# Mutating a nanobody against MntR

An aspartate near the N-terminus of MntR, a bacterial transcriptional regulator, sits where a nanobody's CDR2 and CDR3 loops meet. It belongs to an acidic helix face, with hydrophobic side chains and a short loop nearby.

Target sequence: MPDSLSASKQDYLETILDFSQETGVARSVDIARTLGVSRASVNKSLGALRDSGLVEHEHYGNIRLTTVGLKMARAVRARHNALKMFLTEILGVDEETAEHDACRMEHAISRTTAQKLEEYLASLKK

Starting nanobody: QVQLVETGGGLVQPGGSLKLSCAASGSIYSYLSMGWYRQAPGKQRELVATMNRYGDTDSEDSVKGRFTISRDNAKNTVYLQMNSLKPEDTAVYYCNAVKRPNIIKDYWGQGTQVTVSS

The predicted pose of the binder on its target:
Amino acid sequence: MPDSLSASKQDYLETILDFSQETGVARSVDIARTLGVSRASVNKSLGALRDSGLVEHEHYGNIRLTTVGLKMARAVRARHNALKMFLTEILGVDEETAEHDACRMEHAISRTTAQKLEEYLASLKK
Amino acid sequence: QVQLVETGGGLVQPGGSLKLSCAASGSIYSYLSMGWYRQAPGKQRELVATMNRYGDTDSEDSVKGRFTISRDNAKNTVYLQMNSLKPEDTAVYYCNAVKRPNIIKDYWGQGTQVTVSS
């Protein structure tokens, strides 16, 4: 998979994960409302994600993450958490500023950089 | 906690304009989407316009070309510019936002009244 899945598409994956965990099902109409975009935009983005092997369409508008899609969605969520932790606990940035910066940074850094950050943070717990 | 504060409502004649503002607490970048809904007396709350954090928008067909959603990231504020107002636009306008972790629960402002009358 490309290292640079767009920030918007990363939000799609994380949103599908959220609905799957919270209500058991992700539907295109719910994704559209949550992300503030048209049904047409959702359909186009879900099509691209399906073509990349990250989601599957089920009957009645239900959306499911594939095994690869689930791993990627979890990685996106972990990246936000790692950046937030680094900013607050290592750099001492206040909670509100850290949340602001983490939200912007998580979509700007590569998967490789995020992974190295997560490894660094994990090494400090030893 | 999320706080959304709407301003800019009022009484206006048909054909007039108003600009609504919604100031959000915290960082606007933490919201997946922000936007405007409206509720006329005796009707259900309906979508007017929304914008996500990447600038993508959606709006109800009846307001396309007349209403424009925009935002000022430095001020954590989203705007609704309403032009060519009609009596059927009369409603309470609510700011809406969605953020993680609980995306099922929307956040709402207190509402601002817009009245369009001759």
């Amino acid at each position: 998979m490309p290292d640079s899945l767009s920030a918007s598409k990363q939000d799609y994956l994380e949103t599908i994960l959220d609905f799957s965990q919270e209500t058991g099902v992700a539907r295109s109409v719910d994704i559209a409302r949550t992300l503030g975009v048209s049904r047409a935009s959702v359909n186009k983005s879900l099509g691209a994600l399906r073509d990349s092997g990250l989601v599957e369409h089920e009957h009645y508008g239900n959306i499911r993450l594939t095994t690869v899609g689930l791993k990627m969605a979890r990685a996106v969520r972990a990246r936000h958490n790692a950046l937030k932790m680094f900013l607050t606990e290592i750099l001492g940035v206040d909670e509100e500023t850290a949340e602001h910066d983490a939200c912007r940074m998580e979509h700007a850094i590569s998967r490789t950089t995020a992974q190295k950050l997560e490894e660094y943070l994990a090494s400090l717990k030893k | 906690q999320v706080q959304l504060v709407e301003t800019g409502g009022g009484l206006v004649q048909p054909g007039g304009s108003l600009k609504l503002s919604c100031a959000a607490s915290g960082s606007i970048y933490s919201y997946l989407s922000m936007g405007w809904y409206r509720q006329a007396p005796g009707k259900q709350r309906e979508l007017v316009a929304t914008m996500n954090r990447y600038g993508d928008t959606d709006s109800e067909d009846s307001v396309k070309g007349r209403f424009t959603i925009s935002r000022d990231n430095a001020k954590n504020t989203v705007y609704l510019q309403m032009n060519s107002l009609k009596p059927e636009d009369t409603a309470v306008y609510y700011c809406n936002a969605v953020k993680r972790p609980n995306i099922i629960k929307d956040y709402w402002g207190q509402g601002t009244q817009v009245t369009v009358s001759s």

Numbering is sequential along each chain rather than by an antibody scheme, making that aspartate D11. However plausible they look, all structures and binding effects here are computed, not measured. Each candidate is compared with its parent, the best design so far.

## Candidate 1: L32G + D106H

In CDR1, L32 rests against target L35, while D106 in CDR3 forms a salt bridge with target R33. Would this candidate be predicted to bind less well than the parent?

Result: Yes, far less well. No reliable pose emerges. Losing either the hydrophobic contact or the charge pair could be responsible.

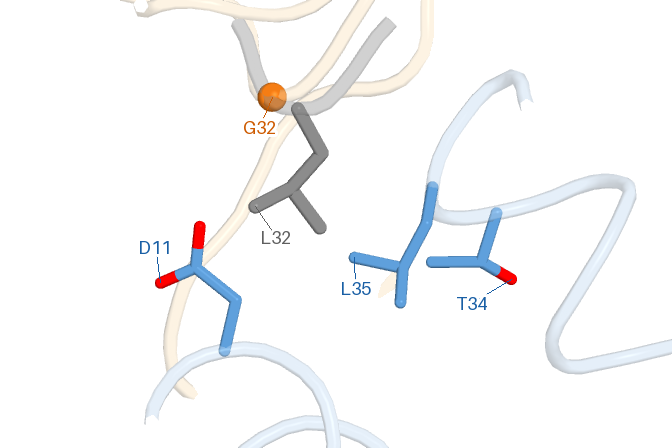
L32G near target D11, T34 and L35, with the old side chain gray, the new one orange and target residues blue. Throughout, dashed lines are the polar contacts of just the one model drawn; the text counts only contacts that most of the models share.

## Candidate 2: L32M + S33N

Both CDR1 residues touch target L35, and S33 also hydrogen-bonds to the backbone of target T34. Which direction does predicted binding move?

Result: Downward. N33 bonds to the backbone of target T34 and L35, but M32 finds no lasting partner. The nanobody shifts, and its S27 and Y29 lose target H100, which may outweigh contacts gained elsewhere.

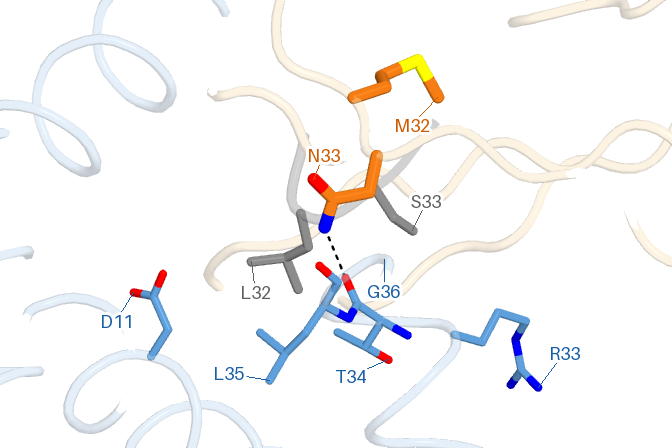
S33N and L32M with target D11, R33, T34, L35 and G36.

## Candidate 3: L32G + T50H

Binder L32 leans on target L35, and T50 in CDR2 lies against target G36, hydrogen-bonding to its backbone. Does predicted binding rise after these mutations?

Result: No, it falls steeply. H50 reaches target G36 and V37, but G32 only grazes target T34. The pose moves and binder S33 loses its contacts. A gap at 32 or extra bulk at 50 may spoil the fit.

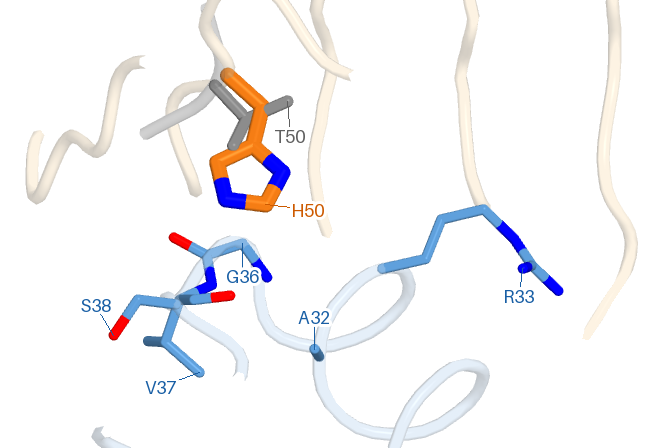
T50H beside target G36, V37 and S38.

## Candidate 4: L32V + R100K

Binder L32 contacts target L35. R100 in CDR3 forms salt bridges with target D11, E14 and D18 and a hydrogen bond with T15. How do these mutations alter the modelled interaction?

Result: It is greatly diminished, with no dependable pose. Both changes look conservative, but valine is shorter than leucine, and lysine lacks arginine's broad hydrogen-bonding head. Either difference might matter.

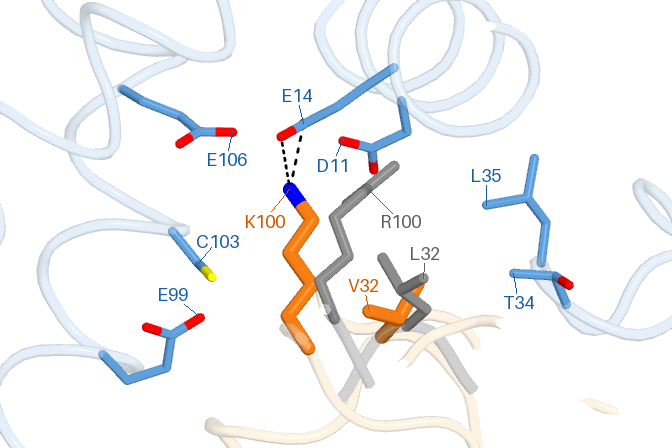
R100K and L32V with target residues including D11, E14, T34 and L35.

## Candidate 5: G55D + I104L

G55 in CDR2 has no stable target contact, while I104 in CDR3 sits against target F19. Suppose both mutations are swapped in. Would that be an upgrade for predicted binding?

Result: Yes, an upgrade, and this becomes the parent. L104 keeps target F19 and adds T23, while D55 still has no regular partner. Leucine's branching may suit this patch better, although an indirect effect of D55 cannot be excluded.

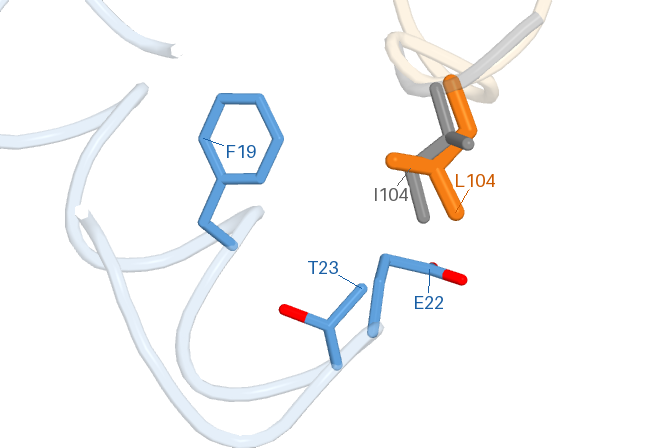
I104L beside target F19, E22 and T23.

## Candidate 6: Y29S + D56E

Y29 in CDR1 lies against target H100 and R104, and D56 in CDR2 touches target V37. Would this candidate be expected to bind less well than the parent?

Result: No, about as well, and the parent stays. S29 trades the ring's packing for a hydrogen bond to target H100, and E56 still meets target V37. The ring seems replaceable, unless gains elsewhere mask its loss.

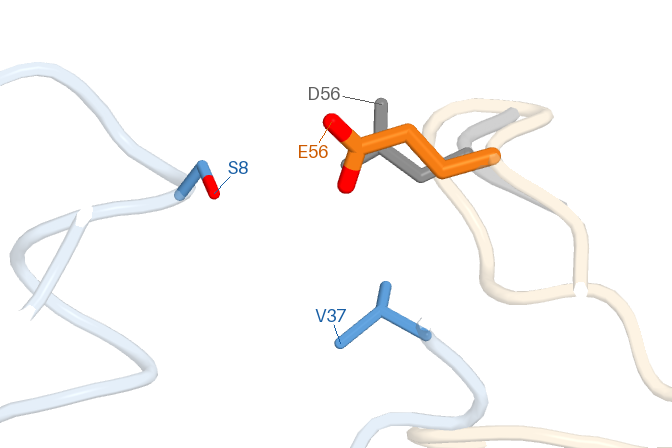
D56E with target S8 and V37.

## Candidate 7: R53S + R100Y

R53 in CDR2 pairs with target D11, and binder R100 with target D11, E14 and D18. Which way does computed binding move?

Result: Sharply downward, and no trustworthy pose is found. Removing positive charge opposite an acidic helix is a likely cause, though the two arginines' shares cannot be separated.

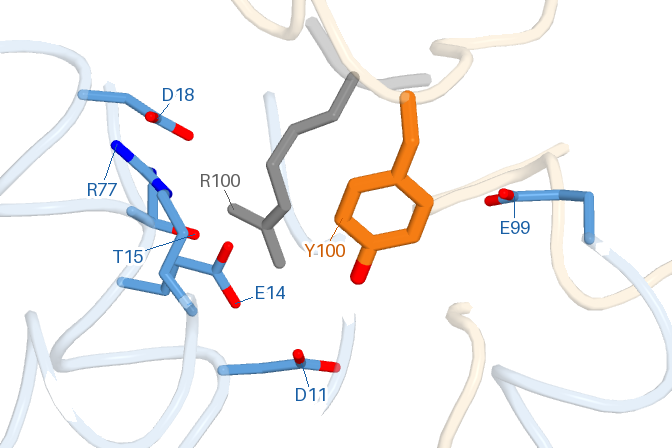
R100Y, laid onto the parent's pose, near target D11, E14, T15 and D18.

## Candidate 8: G26L + Y54L

The backbone of G26 in CDR1 hydrogen-bonds to target E96. Y54 in CDR2 covers target A7, S8 and D11, with hydrogen bonds to D11, H107 and the A7 backbone. Does modelled binding rise?

Result: No, it falls. L26 merely brushes target E96, and L54 touches target A7 and S8 without hydrogen bonds. Binder S27 also loses its bond to target H100, and binder R100 its salt bridge to D11. The thinner polar network may explain the decline.

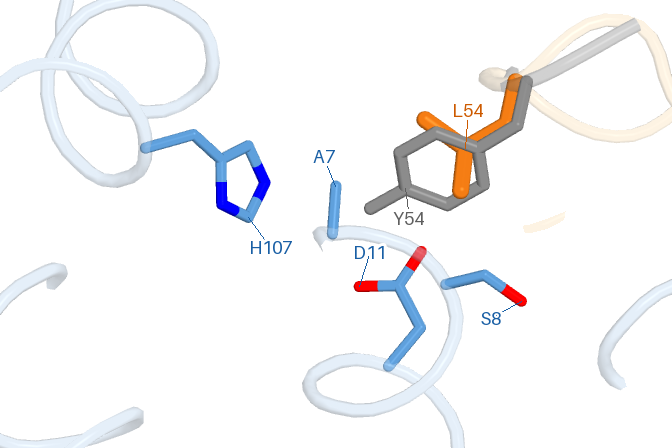
Y54L among target A7, S8, D11 and H107.

## Candidate 9: S33H + L104P

Binder S33 bonds to the target's T34 backbone and touches L35, while binder L104 contacts target F19 and T23. What happens to the predicted interaction?

Result: It is severely diminished, and the nanobody cannot be placed reliably. Histidine may crowd the target backbone, or proline may bend CDR3 away from its hydrophobic patch.

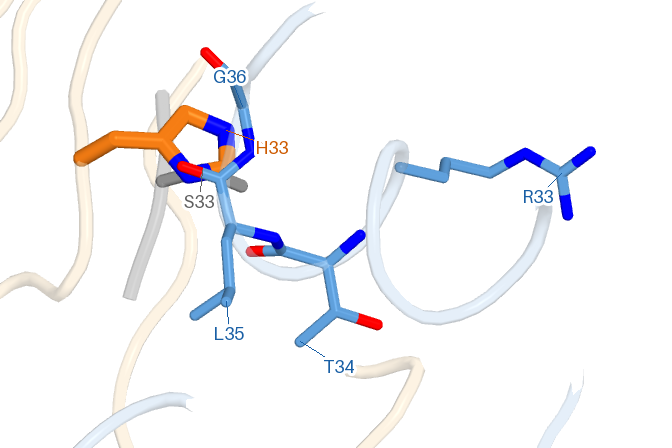
S33H beside target R33, T34, L35 and G36.

## Candidate 10: S33F + Y54T

Binder S33 meets target T34 and L35, and binder Y54 engages target A7, S8, D11 and H107. Would swapping in this pair upgrade predicted binding?

Result: No, it is a large downgrade, without a credible pose. Every larger residue tried at 33 has accompanied a loss, suggesting limited room, but each came with a second mutation.

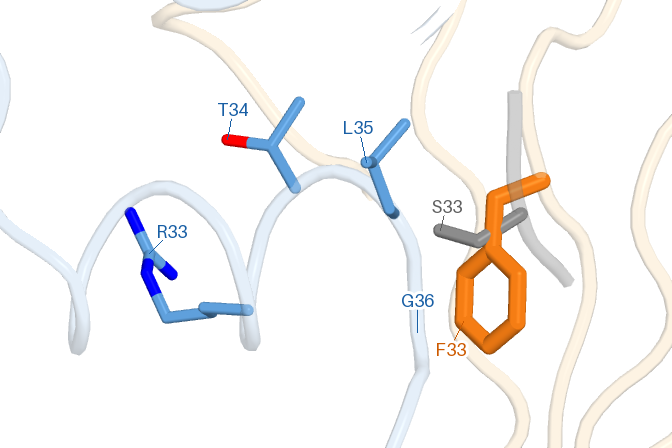
S33F beside target R33, T34, L35 and G36.

## Candidate 11: D56E + V98I

Binder D56 touches target V37, and V98 in CDR3 rests on target T34. Would this candidate be predicted to bind less well than the parent?

Result: No, it is predicted to bind better, and both mutations carry forward. E56 keeps target V37, while I98 spans target R33 and T34. Isoleucine's extra carbon plausibly improves packing. The flat outcome with D56E in candidate 6 fits that reading, but neither mutation is tested alone.

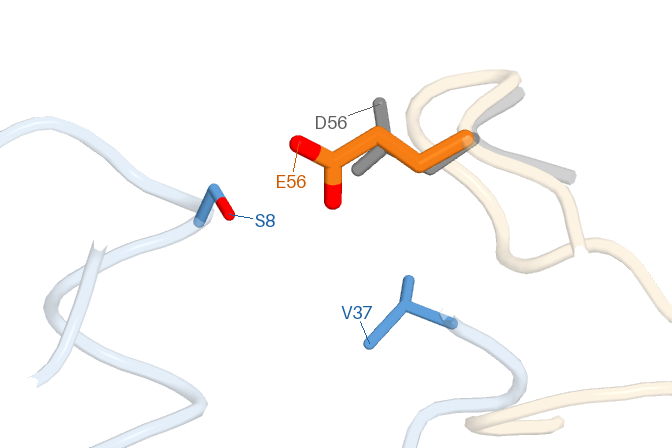
D56E near target S8 and V37.

## Candidate 12: N96F + L104E

In CDR3, N96 makes no persistent target contact, while L104 lies against target F19 and T23. Which direction does expected binding take?

Result: Far downward. Neither new residue holds on to the target, and CDR3 contacts rearrange, with binder P101 settling against target F19 and T34 and binder R100 losing D11. Glutamate is probably a poor match for an aromatic patch bordered by acids, though F96 may also disturb the loop.

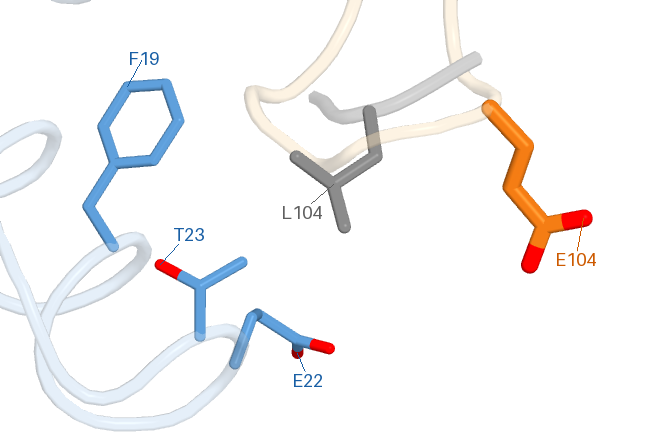
L104E with target F19, E22 and T23.

## Candidate 13: S30W + I103K

S30 in CDR1 only skims target E99 and C103, whereas I103 in CDR3 nestles among target D18, F19 and T34. Does predicted binding rise?

Result: No, it falls heavily, leaving no reliable pose to inspect. Lysine may put a charge where hydrophobic packing is needed, or tryptophan may be too large.

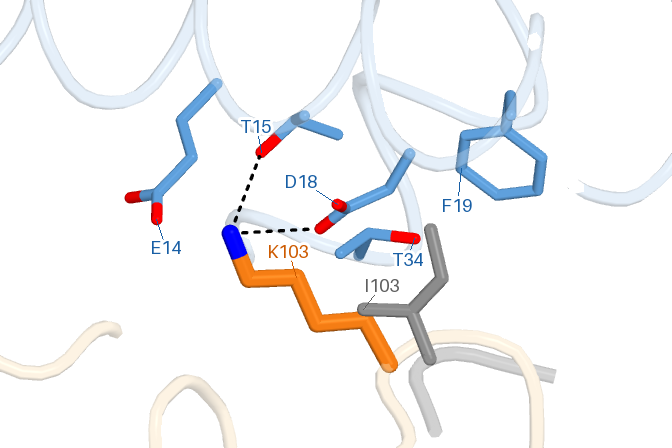
I103K among target E14, T15, D18, F19 and T34.

## Candidate 14: Y29W + Y54R

Binder Y29 contacts target H100 and R104. Binder Y54 covers target A7, S8 and D11, hydrogen-bonding to D11 and the A7 backbone. How does the computed interaction change?

Result: It is diminished. W29 keeps its partners and adds a hydrogen bond to target H100. R54 bonds to target H107 and forms a salt bridge with D11, while binder R100 loses target D11 and T15. Another arginine beside binder R53 may crowd positive charge together, but the contacts give no clear explanation.

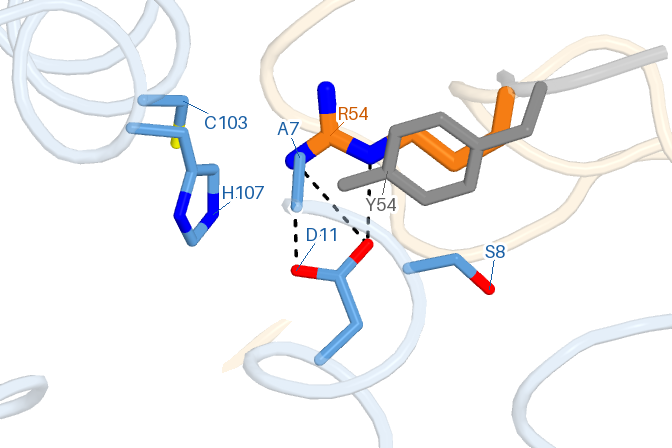
Y54R with target A7, S8, D11, C103 and H107.

## Candidate 15: Y54N + P101R

Binder Y54 again engages target A7, S8 and D11, and P101 in CDR3 scarcely reaches target E22. Suppose both are replaced. Is that an upgrade for predicted binding?

Result: Yes, an upgrade, and both mutations are kept. N54 still touches target A7 and S8 and hydrogen-bonds to D11. R101 lies against target R77 despite their like charges. Binder R100 leaves D11 and gains target H80, while binder R53 pairs with target E106. This reorganization may supply the benefit, but neither mutation can be credited alone.

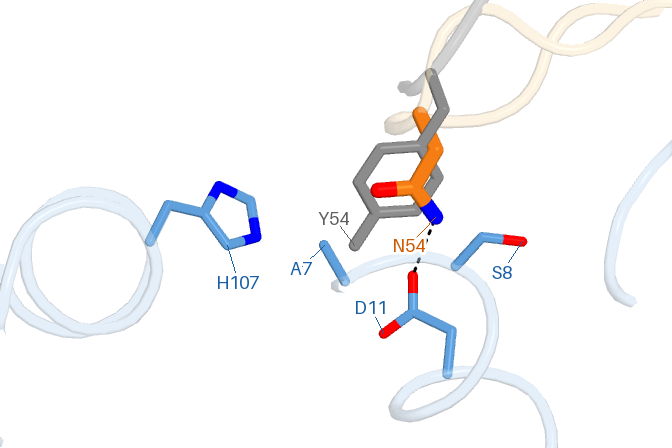
Y54N among target A7, S8, D11 and H107.

## The resulting design

The best design overall is candidate 15: QVQLVETGGGLVQPGGSLKLSCAASGSIYSYLSMGWYRQAPGKQRELVATMNRNDETDSEDSVKGRFTISRDNAKNTVYLQMNSLKPEDTAVYYCNAIKRRNILKDYWGQGTQVTVSS

It carries Y54N + G55D + D56E + V98I + P101R + I104L. It is predicted to bind far better than the starting nanobody, and its interface is modelled with confidence.

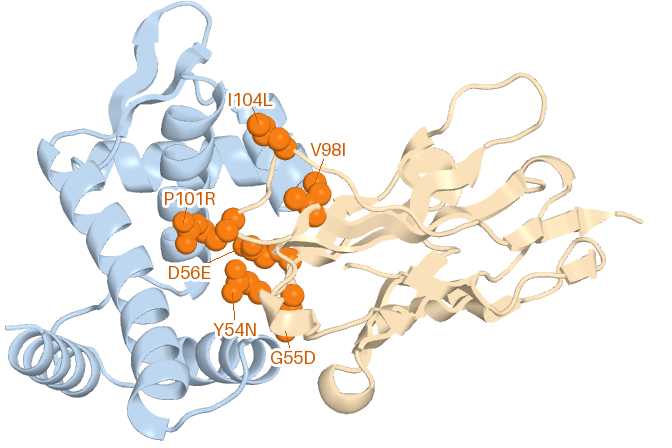
The whole final complex, with MntR pale blue, the nanobody pale orange and side chains that differ from the start as orange spheres.

## What MntR wants from a binder

Because mutations come in pairs, these preferences are inferences. The predictions favor arginines at binder positions 53 and 100, facing target D11, E14 and E106, though the exact pairing can vary. Binder D106 supplies the opposite charge for target R33. At binder 54, a neutral side chain that hydrogen-bonds to D11 is favored, and it need not be aromatic.

They also favor aliphatic packing, with binder L32 on target L35, I98 on target R33 and T34, and I103 and L104 around target F19. Small hydroxyl residues at binder 33 and 50 suit the target backbone at T34 and G36.

The changes to avoid, as far as the predictions go, are shrinking binder L32, enlarging S33 or T50, replacing R53 or R100, and bringing charge or proline to the F19 patch.